Interviewer: What is the target?

Designer: Uroporphyrinogen-III synthase from Aliiroseovarius, possibly just one domain of it. The binder is an 82-residue minibinder. Every structure and binding effect we discuss is a computed prediction, and none is measured.

Interviewer: The target sequence is: MSTQKTLVLTRPEQNANQLVTQIKESLGRDVPVVRSPIMKISPTGFWPDLTGVDLVIATSAHAIHGPLDGKPVFCVGVRTADAATLAGGDVRHCALDAASLLVWMETQPDPGTVIYLRGSHVATDIPAALTKLNIAARAAWTYRQDDLPLTDAARKLLEGTRPAILPLYSPRSARLVGQALAKIGESLHVIAISDAVADVWRTETGGSCDVVAEPTGAAMADRIIATLRH

The starting binder is: SPDYEEIISKVKAAKTESDKFTELYKFYKANGRAALKRLLEIVKARNGGGGFAAYAAAASSDDEDSSEDNEMLKQITYLLSQ

Predicted structure:
């Protein structure tokens, strides 16, 4: 008789479904899953006037919900670049992360008039970095991230005695989940995608967590599968 | 039919890892998933064969061409995982 662990997923439902499918295929069996998205992402309803704009910068696909009208675009991430292309933008650069984009921009000519499409919570201060490069950029708040409470089922599982796995993919998710719990379940196995995420979890809860070898979704999926096989 | 030697040359000639990734991203979107898988196999073959064993051997090499192929393999694999 194996000790069956329950996977608690706090990511948006589409990402959670993709992971569950991958895990089922790898293990050849169903895995108990509790879904409790901790954030909701939605458009603000604002879309900027792009007249006279020479460059659009976007660091999230969620920022792009209106027409880009053939404007040059610098993107962070493949999904952002795909969204920009679909919106009619001319993707001229696709960086893996914001730090890489900013370093690359240091070597580029003056982009002219810039709009940065952003949300309510950003990990990197793009406007401050652009100011250091003497680039005047207007920010447009095109999407928002709203906190959601843990479901009762998720909270009880995470606080209880049953074995559970909690993968965490961002410092904000670690903070929101950690702050929502009155105590940490004795059999809870927390897996952080990075040291930064682990540090937030430990600060908020005093609980332990493992960190994956690489800060990638693939490395997290591999670690979850390995943990479920034990 | 895509020119696989051309894209390999463009990626190696690019100045930064971000420029290299952008070239691979553009190749992928212009030519599709099957072409990207074919490129992966070609780059694997340049490192002495395909699969995990070839990847591990390339990771231990000091040869600059082998190191660049190893990074290209990582970026192609990343794009295919998206």
């Amino acid at each position: 008789m194996s000790t069956q662990k329950t996977l608690v997923l706090t990511r948006p439902e589409q990402n959670a479904n993709q992971l569950v499918t991958q895990i089922k295929e790898s293990l050849g069996r169903d895995v108990p899953v509790v879904r409790s998205p901790i954030m909701k992402i939605s458009p603000t309803g604002f879309w900027p006037d792009l007249t006279g704009v020479d460059l659009v910068i976007a660091t999230s696909a969620h920022a792009i919900h209106g027409p880009l009208d053939g404007k040059p675009v610098f993107c962070v991430g493949v999904r952002t670049a795909d969204a920009a292309t679909l919106a009619g933008g001319d993707v001229r650069h696709c960086a893996l992360d914001a730090a890489s984009l900013l370093v690359w921009m240091e070597t580029q000519p003056d982009p002219g008039t810039v709009i940065y499409l952003r949300g309510s919570h950003v990990a990197t201060d793009i406007p401050a970095a652009l100011t250091k490069l003497n680039i005047a950029a207007r920010a447009a708040w095109t999407y928002r991230q709203d906190d959601l409470p843990l479901t009762d089922a998720a909270r009880k599982l995470l606080e209880g005695t049953r074995p559970a796995i909690l993968p965490l993919y961002s410092p904000r998710s670690a903070r929101l989940v950690g702050q929502a719990l009155a105590k940490i379940g004795e059999s809870l196995h927390v897996i952080a995608i990075s040291d930064a995420v682990a540090d937030v979890w430990r600060t908020e809860t005093g609980g332990s967590c493992d960190v994956v070898a690489e800060p990638t979704g693939a490395a997290m999926a591999d670690r979850i599968i390995a943990t479920l096989r034990h | 039919s895509p020119d696989y030697e051309e894209i390999i040359s463009k990626v190696k000639a690019a100045k930064t890892e971000s420029d290299k990734f952008t070239e691979l991203y553009k190749f992928y979107k212009a030519n599709g998933r099957a072409a990207l898988k074919r490129l992966l196999e070609i780059v694997k073959a340049r490192n002495g064969g395909g699969g995990f064993a070839a990847y591990a051997a390339a990771a231990s090499s000091d040869d600059e061409d082998s190191s660049e192929d190893n990074e290209m393999l990582k970026q192609i694999t990343y794009l295919l995982s998206q």

Where do they meet?

Designer: The binder's second helix lies against target V78, A81, D82, the H93–L96 stretch and W104, and its fifth helix reaches target L96. Each variant is compared with the incumbent, the best design so far. Mutations always refer to the binder.

Interviewer: What does S18H do?

Designer: S18, in the second helix, hydrogen-bonds to target H93. With histidine there, the binder is far less likely to bind, by the model. No reliable pose emerges, perhaps because the ring needs more room than serine.

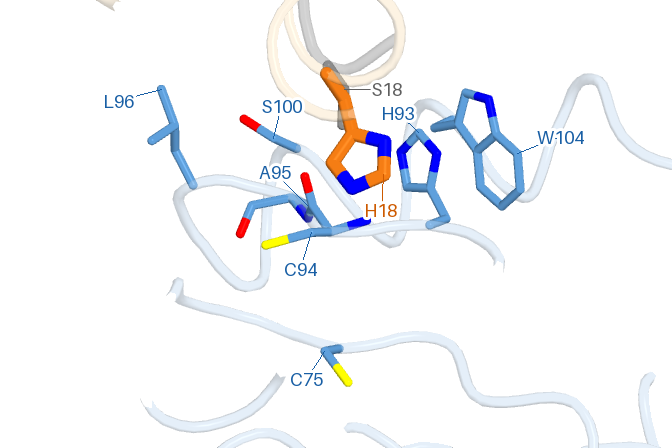
S18H laid onto the earlier pose near target H93, S100 and W104, with the old side chain gray, the new one orange and target residues blue. Dashes in these pictures mark polar contacts in a single prediction; the discussion ignores those that don't recur across predictions.

Interviewer: And T16M with F21R?

Designer: Loop residue T16 grazes target W104, while F21, in the second helix, packs against target V78, C94 and L96. The calculation strongly disfavors the pair and finds no dependable pose. A charge on that nonpolar patch is the likelier problem, though two things change.

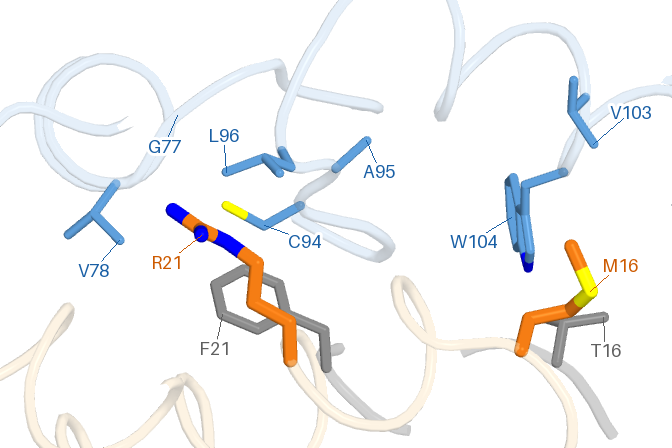
T16M and F21R, with target V78, C94, L96 and W104.

Interviewer: How about S18K and F21I?

Designer: They replace the serine bonded to target H93 and the ring against target L96. This is a much poorer predicted binder, with no trustworthy placement. Lysine may be too long, or isoleucine a poor substitute for a flat ring.

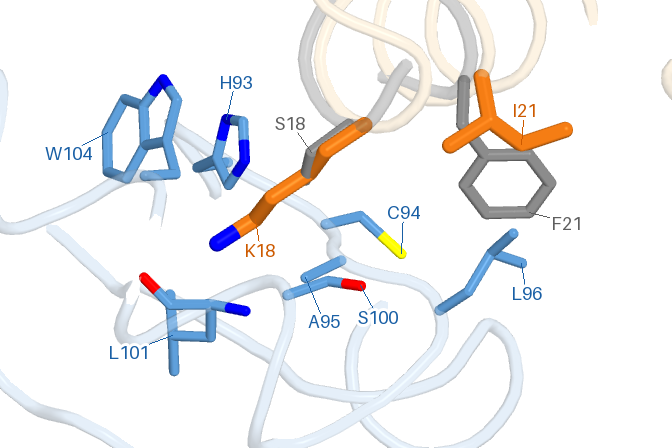
S18K and F21I laid onto the earlier pose, near target H93, C94 and L96.

Interviewer: What about F21R alone?

Designer: The same ring goes, with T16 untouched. That is predicted to destabilize the complex severely, and the pose is again uncertain. So this mutation suffices, probably because nonpolar neighbors cannot compensate for taking arginine's charge away from water.

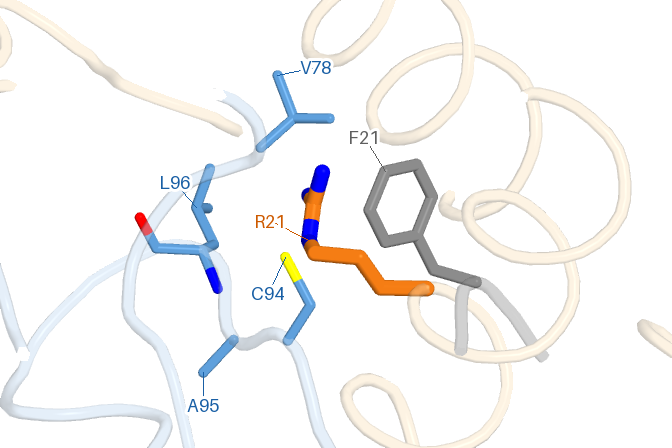
F21R, with target V78, C94, A95 and L96.

Interviewer: And Y25R with Y78E?

Designer: Y25, in the second helix, rests on target V78 and A81 and hydrogen-bonds to D82. Y78, in the fifth, rests on target L96. The variant is far less likely to bind, by the model, and has no convincing pose. Losing aromatic packing plausibly explains it, but the two losses cannot be separated.

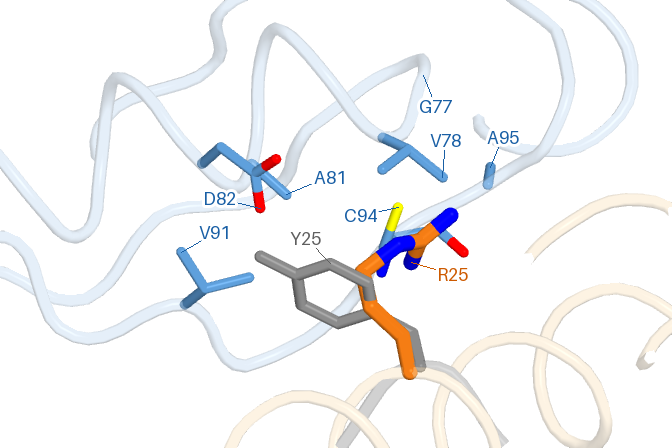
Y25R laid onto the earlier pose, near target V78, A81 and D82.

Interviewer: What happens with Y25W?

Designer: That same tyrosine bonds to both the backbone and side chain of target D82. Replacing it leaves predicted binding about the same. Tryptophan keeps target V78, A81 and the D82 side-chain bond, adds V91 and C94, and loses the backbone bond. Either aromatic with a hydrogen-bond donor seems to suit. The starting design remains the incumbent.

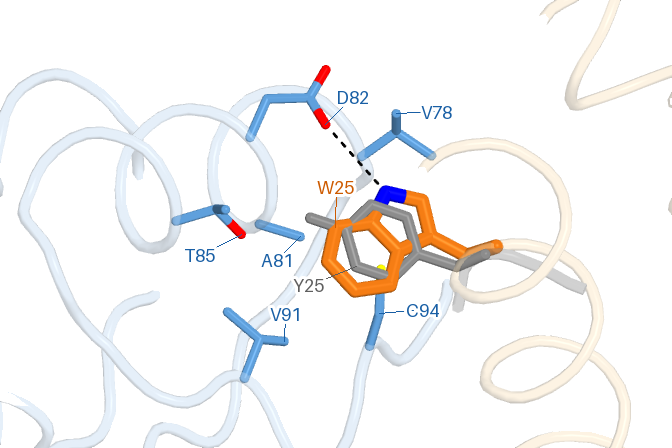
Y25W, with target V78, A81, D82, V91 and C94.

Interviewer: What do D19A and T22S do?

Designer: Both sit in the second helix. D19 hydrogen-bonds to target W104, and T22 to target H93 and the C94 backbone. The pair is strongly favored by the calculation and becomes the incumbent. A19 only brushes the target, while S22 keeps the backbone bond and packs against target H93 and C94. Binder S18 gains target S100, and binder F21 gains target A95. Smaller side chains may let the helix settle closer, or shedding a charge may help. Neither mutation can take sole credit.

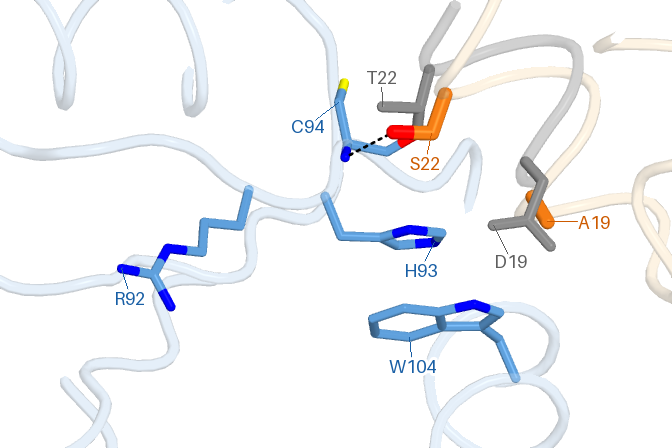
D19A and T22S, with target R92, H93, C94 and W104.

Interviewer: And L79A?

Designer: L79, in the fifth helix, hardly reaches target V78. The alanine variant is a better predicted binder and is carried forward. A79 makes no lasting contact, but the pose shifts. Binder S22 adds a backbone-to-backbone bond with target C94, and binder Y55 engages target P215, while binder F21 leaves target V78. The benefit looks indirect.

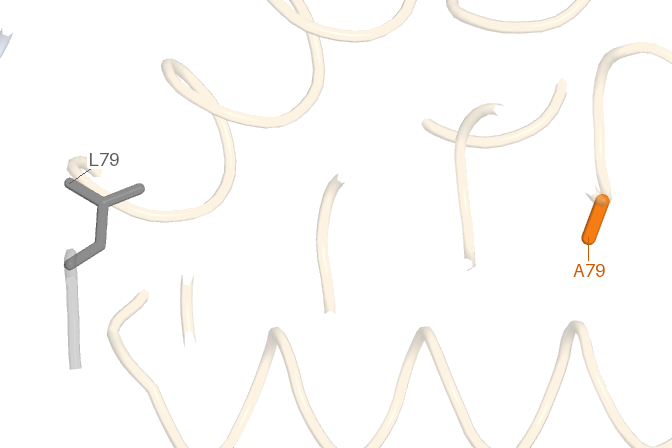
L79A, with the old binder laid onto the new pose and no target residue near enough to draw.

Interviewer: How does S18N with N70S fare?

Designer: S18 now touches target H93, S100 and W104. N70, in the fifth helix, packs on target V78 and bonds to its backbone. The calculation heavily disfavors this pair. S70 preserves those contacts and N18 still bonds to target H93, but binder S22 loses its bonds to the target C94 backbone. The larger asparagine may pry the helix away, though that isn't isolated.

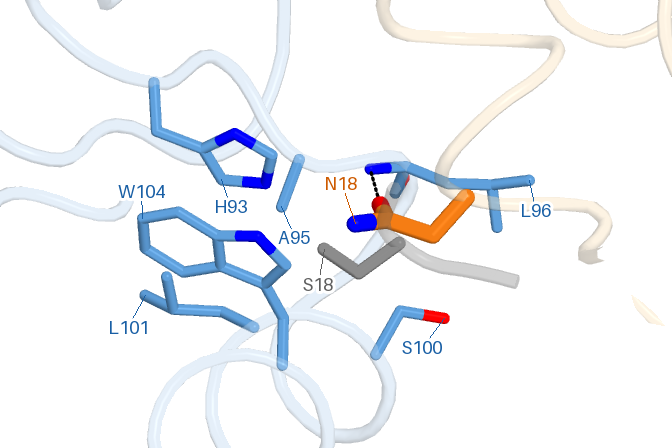
S18N, with target H93, A95, L96, S100 and W104.

Interviewer: And L73I with Y78H?

Designer: These fifth-helix residues lie against target V78 and L96, respectively. The model sees little difference, so the incumbent stays. H78 still packs on target L96, whereas I73 only skims target V78. Elsewhere, contacts with target P215 give way to ones with M39 and S170, so gains may offset losses.

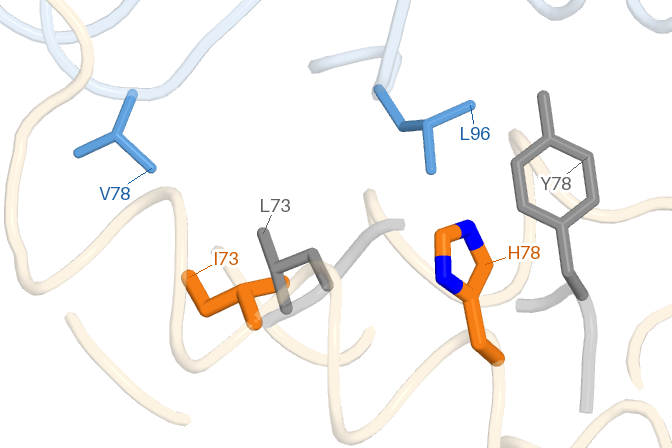
L73I and Y78H, with target V78 and L96.

Interviewer: What about S22T and A59K?

Designer: S22 holds the target C94 backbone, and loop residue A59 packs on target P215. Predicted binding is essentially unchanged, and neither is kept. In a shifted pose, T22 retains the backbone bonds and adds one to target H93, while K59 barely meets the target. Either small hydroxyl residue appears workable at 22.

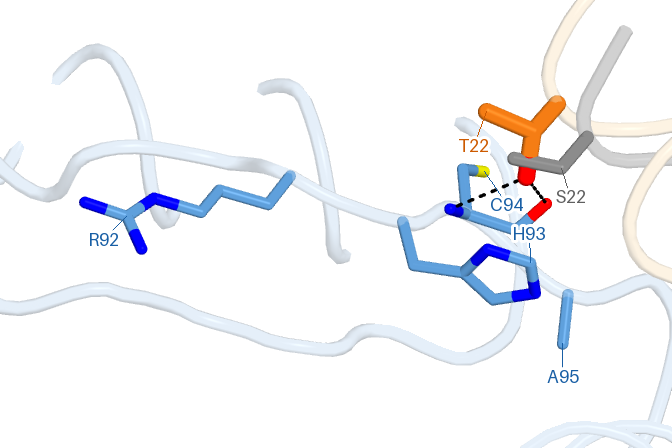
S22T, with target R92, H93, C94 and A95.

Interviewer: And F21V?

Designer: In the incumbent, F21 covers target C94, A95 and L96. Valine makes a far poorer predicted binder. It keeps A95 and L96 but misses C94, the pose moves, and binder S18 and S22 lose contacts with target H93. Being nonpolar is apparently insufficient without the ring's size and shape.

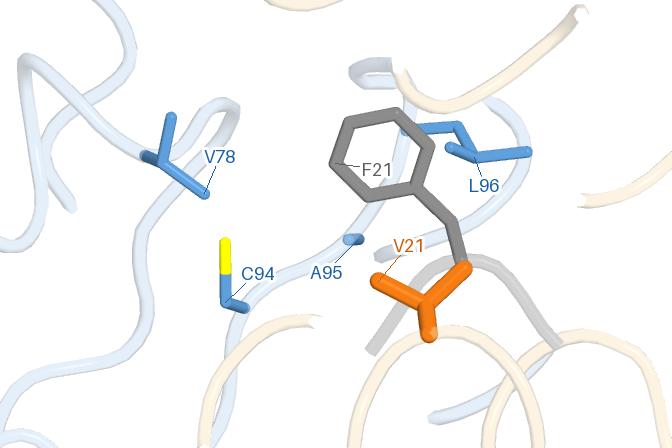
F21V, with target V78, C94, A95 and L96.

Interviewer: What comes of Y55R with D62S?

Designer: Y55, in the fourth helix, packs on target P215 and bonds to its backbone. Loop residue D62 bonds to the target R172 backbone. The calculation has no real preference, so the incumbent stands. R55 has no persistent contact, and S62 just grazes target Y169 and S170. The old contacts seem dispensable, perhaps because binder A57 takes over at target P215.

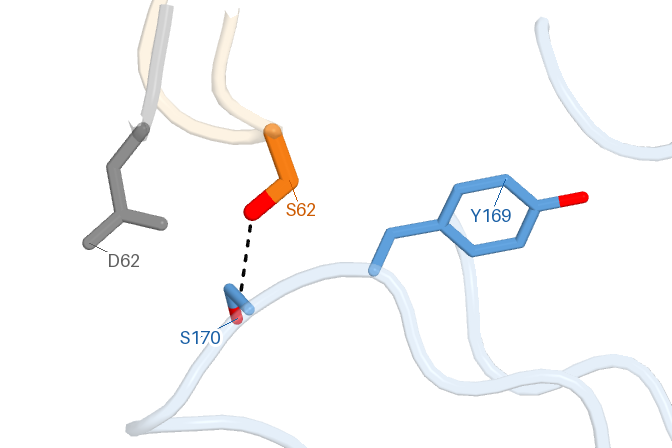
D62S, with the old binder laid onto the new pose, near target Y169 and S170.

Interviewer: And S22A with K29H?

Designer: S22 bonds to the target C94 backbone, and K29, further along that helix, forms a salt bridge with target D82. By the model, this variant is much less likely to bind, and no credible pose appears. Alanine lacks the hydroxyl and histidine is mostly uncharged, so either loss could contribute.

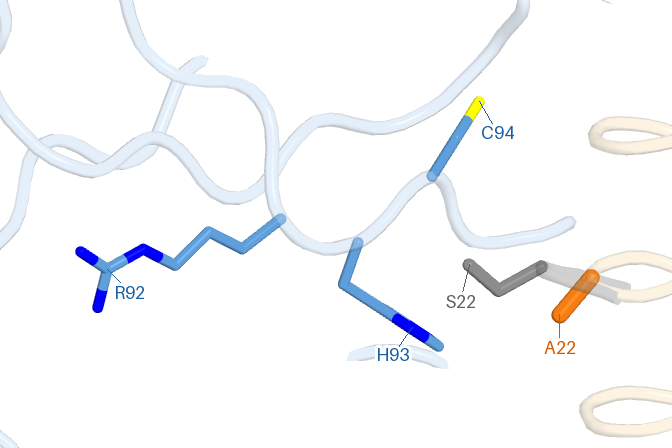
S22A, with target R92, H93 and C94.

Interviewer: How about F21M and Y28W?

Designer: F21 spans target C94 to L96, while Y28, on the same helix, scarcely touches target V78. Together the mutations are predicted to destabilize the complex greatly. W28 gains target V78 and D82, but M21 misses target A95, the pose shifts, and binder S22 loses its backbone-to-backbone bond. Flexible methionine may seat the helix poorly, or tryptophan may displace it.

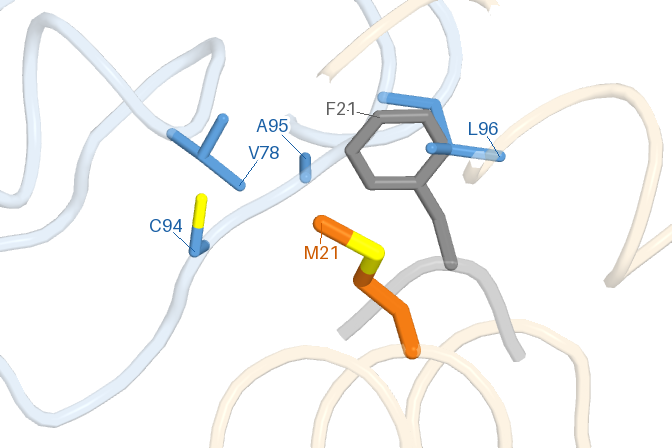
F21M, with target V78, C94, A95 and L96.

Interviewer: And E17L with Y55L?

Designer: E17, in the second helix, brushes target L96, and Y55 engages target P215. This variant is more likely to bind, by the model, and becomes the incumbent. Both leucines touch the target only lightly. The pose shifts, bringing binder Y28 onto target V78 and binder D62 to target M39 and S170. The leucines' own contacts don't explain the gain, and neither is isolated.

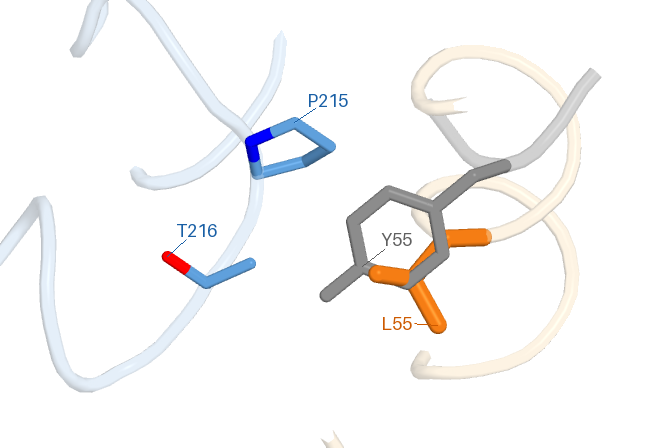
Y55L, with target P215 and T216.

Interviewer: What do K29F and A58N do?

Designer: K29 pairs with target D82, while A58, in the fourth helix, has no regular partner. The result is a poorer predicted binder. F29 makes no stable contact, and N58 only skims target S194, A196 and P215. The missing salt bridge is a plausible cause, since both variants lacking K29 lose ground, although each carries a second mutation.

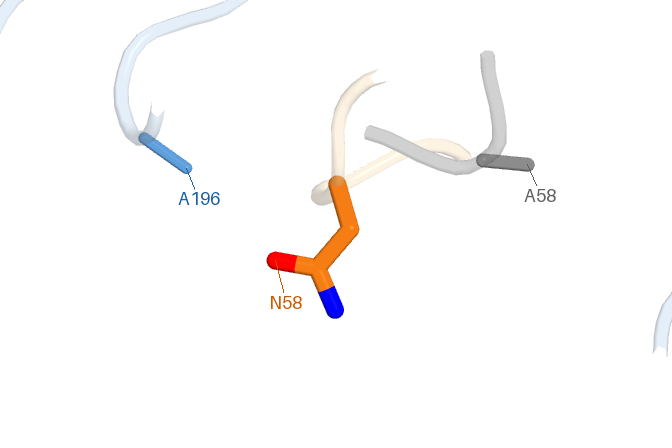
A58N, with the old binder laid onto the new pose, near target A196.

Interviewer: And F21Y with N70E?

Designer: F21 lies on target C94, A95 and L96, and N70 holds target V78. The calculation disfavors the pair. Y21 keeps the same partners and E70 adds a bond to the target R79 backbone, but the pose shifts and binder D62 loses target M39, S170 and S173. Local contacts don't account for the decline, and either mutation could drive that shift.

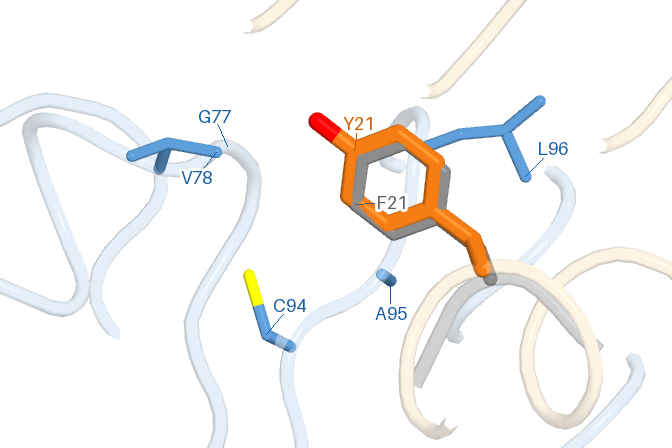
F21Y, with target V78, C94, A95 and L96.

Interviewer: Which design comes out best overall?

Designer: The one carrying E17L, D19A, T22S, Y55L and L79A. It is a far better predicted binder than the start, with a confidently modelled interface.

Its sequence is: SPDYEEIISKVKAAKTLSAKFSELYKFYKANGRAALKRLLEIVKARNGGGGFAALAAAASSDDEDSSEDNEMLKQITYALSQ

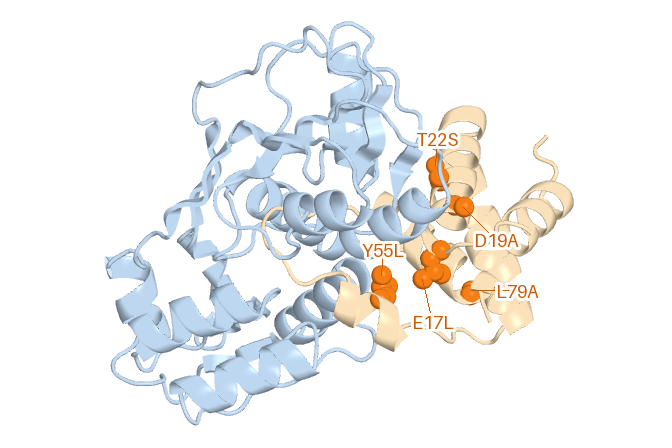
The whole final complex, with the target pale blue, the binder pale orange and the changed side chains as orange spheres.

Interviewer: So what does this target want from a binder?

Designer: The predictions favor a helix fitted closely against target H93 to L96. On the binder, that means serine at 18, phenylalanine at 21, and serine or threonine at 22 to bond with the target C94 backbone. They also favor tyrosine or tryptophan at 25, over target V78 and A81, and probably lysine at 29, facing target D82.

Around that core, binder N70 and L73 meet target V78, and a ring at binder 78 meets target L96. The binder's D62–S66 loop adds polar contacts, including a salt bridge from D65 to target R79. Alanine is favored at 79 and, alongside S22, at 19, while 55 accepts varied side chains.

The predictions argue against larger residues at 18, charged or non-aromatic replacements at 21, and trading the rings at 25 and 78 together for charges. They also give no reward for extra contacts that come with a loosened hold on target H93 and C94.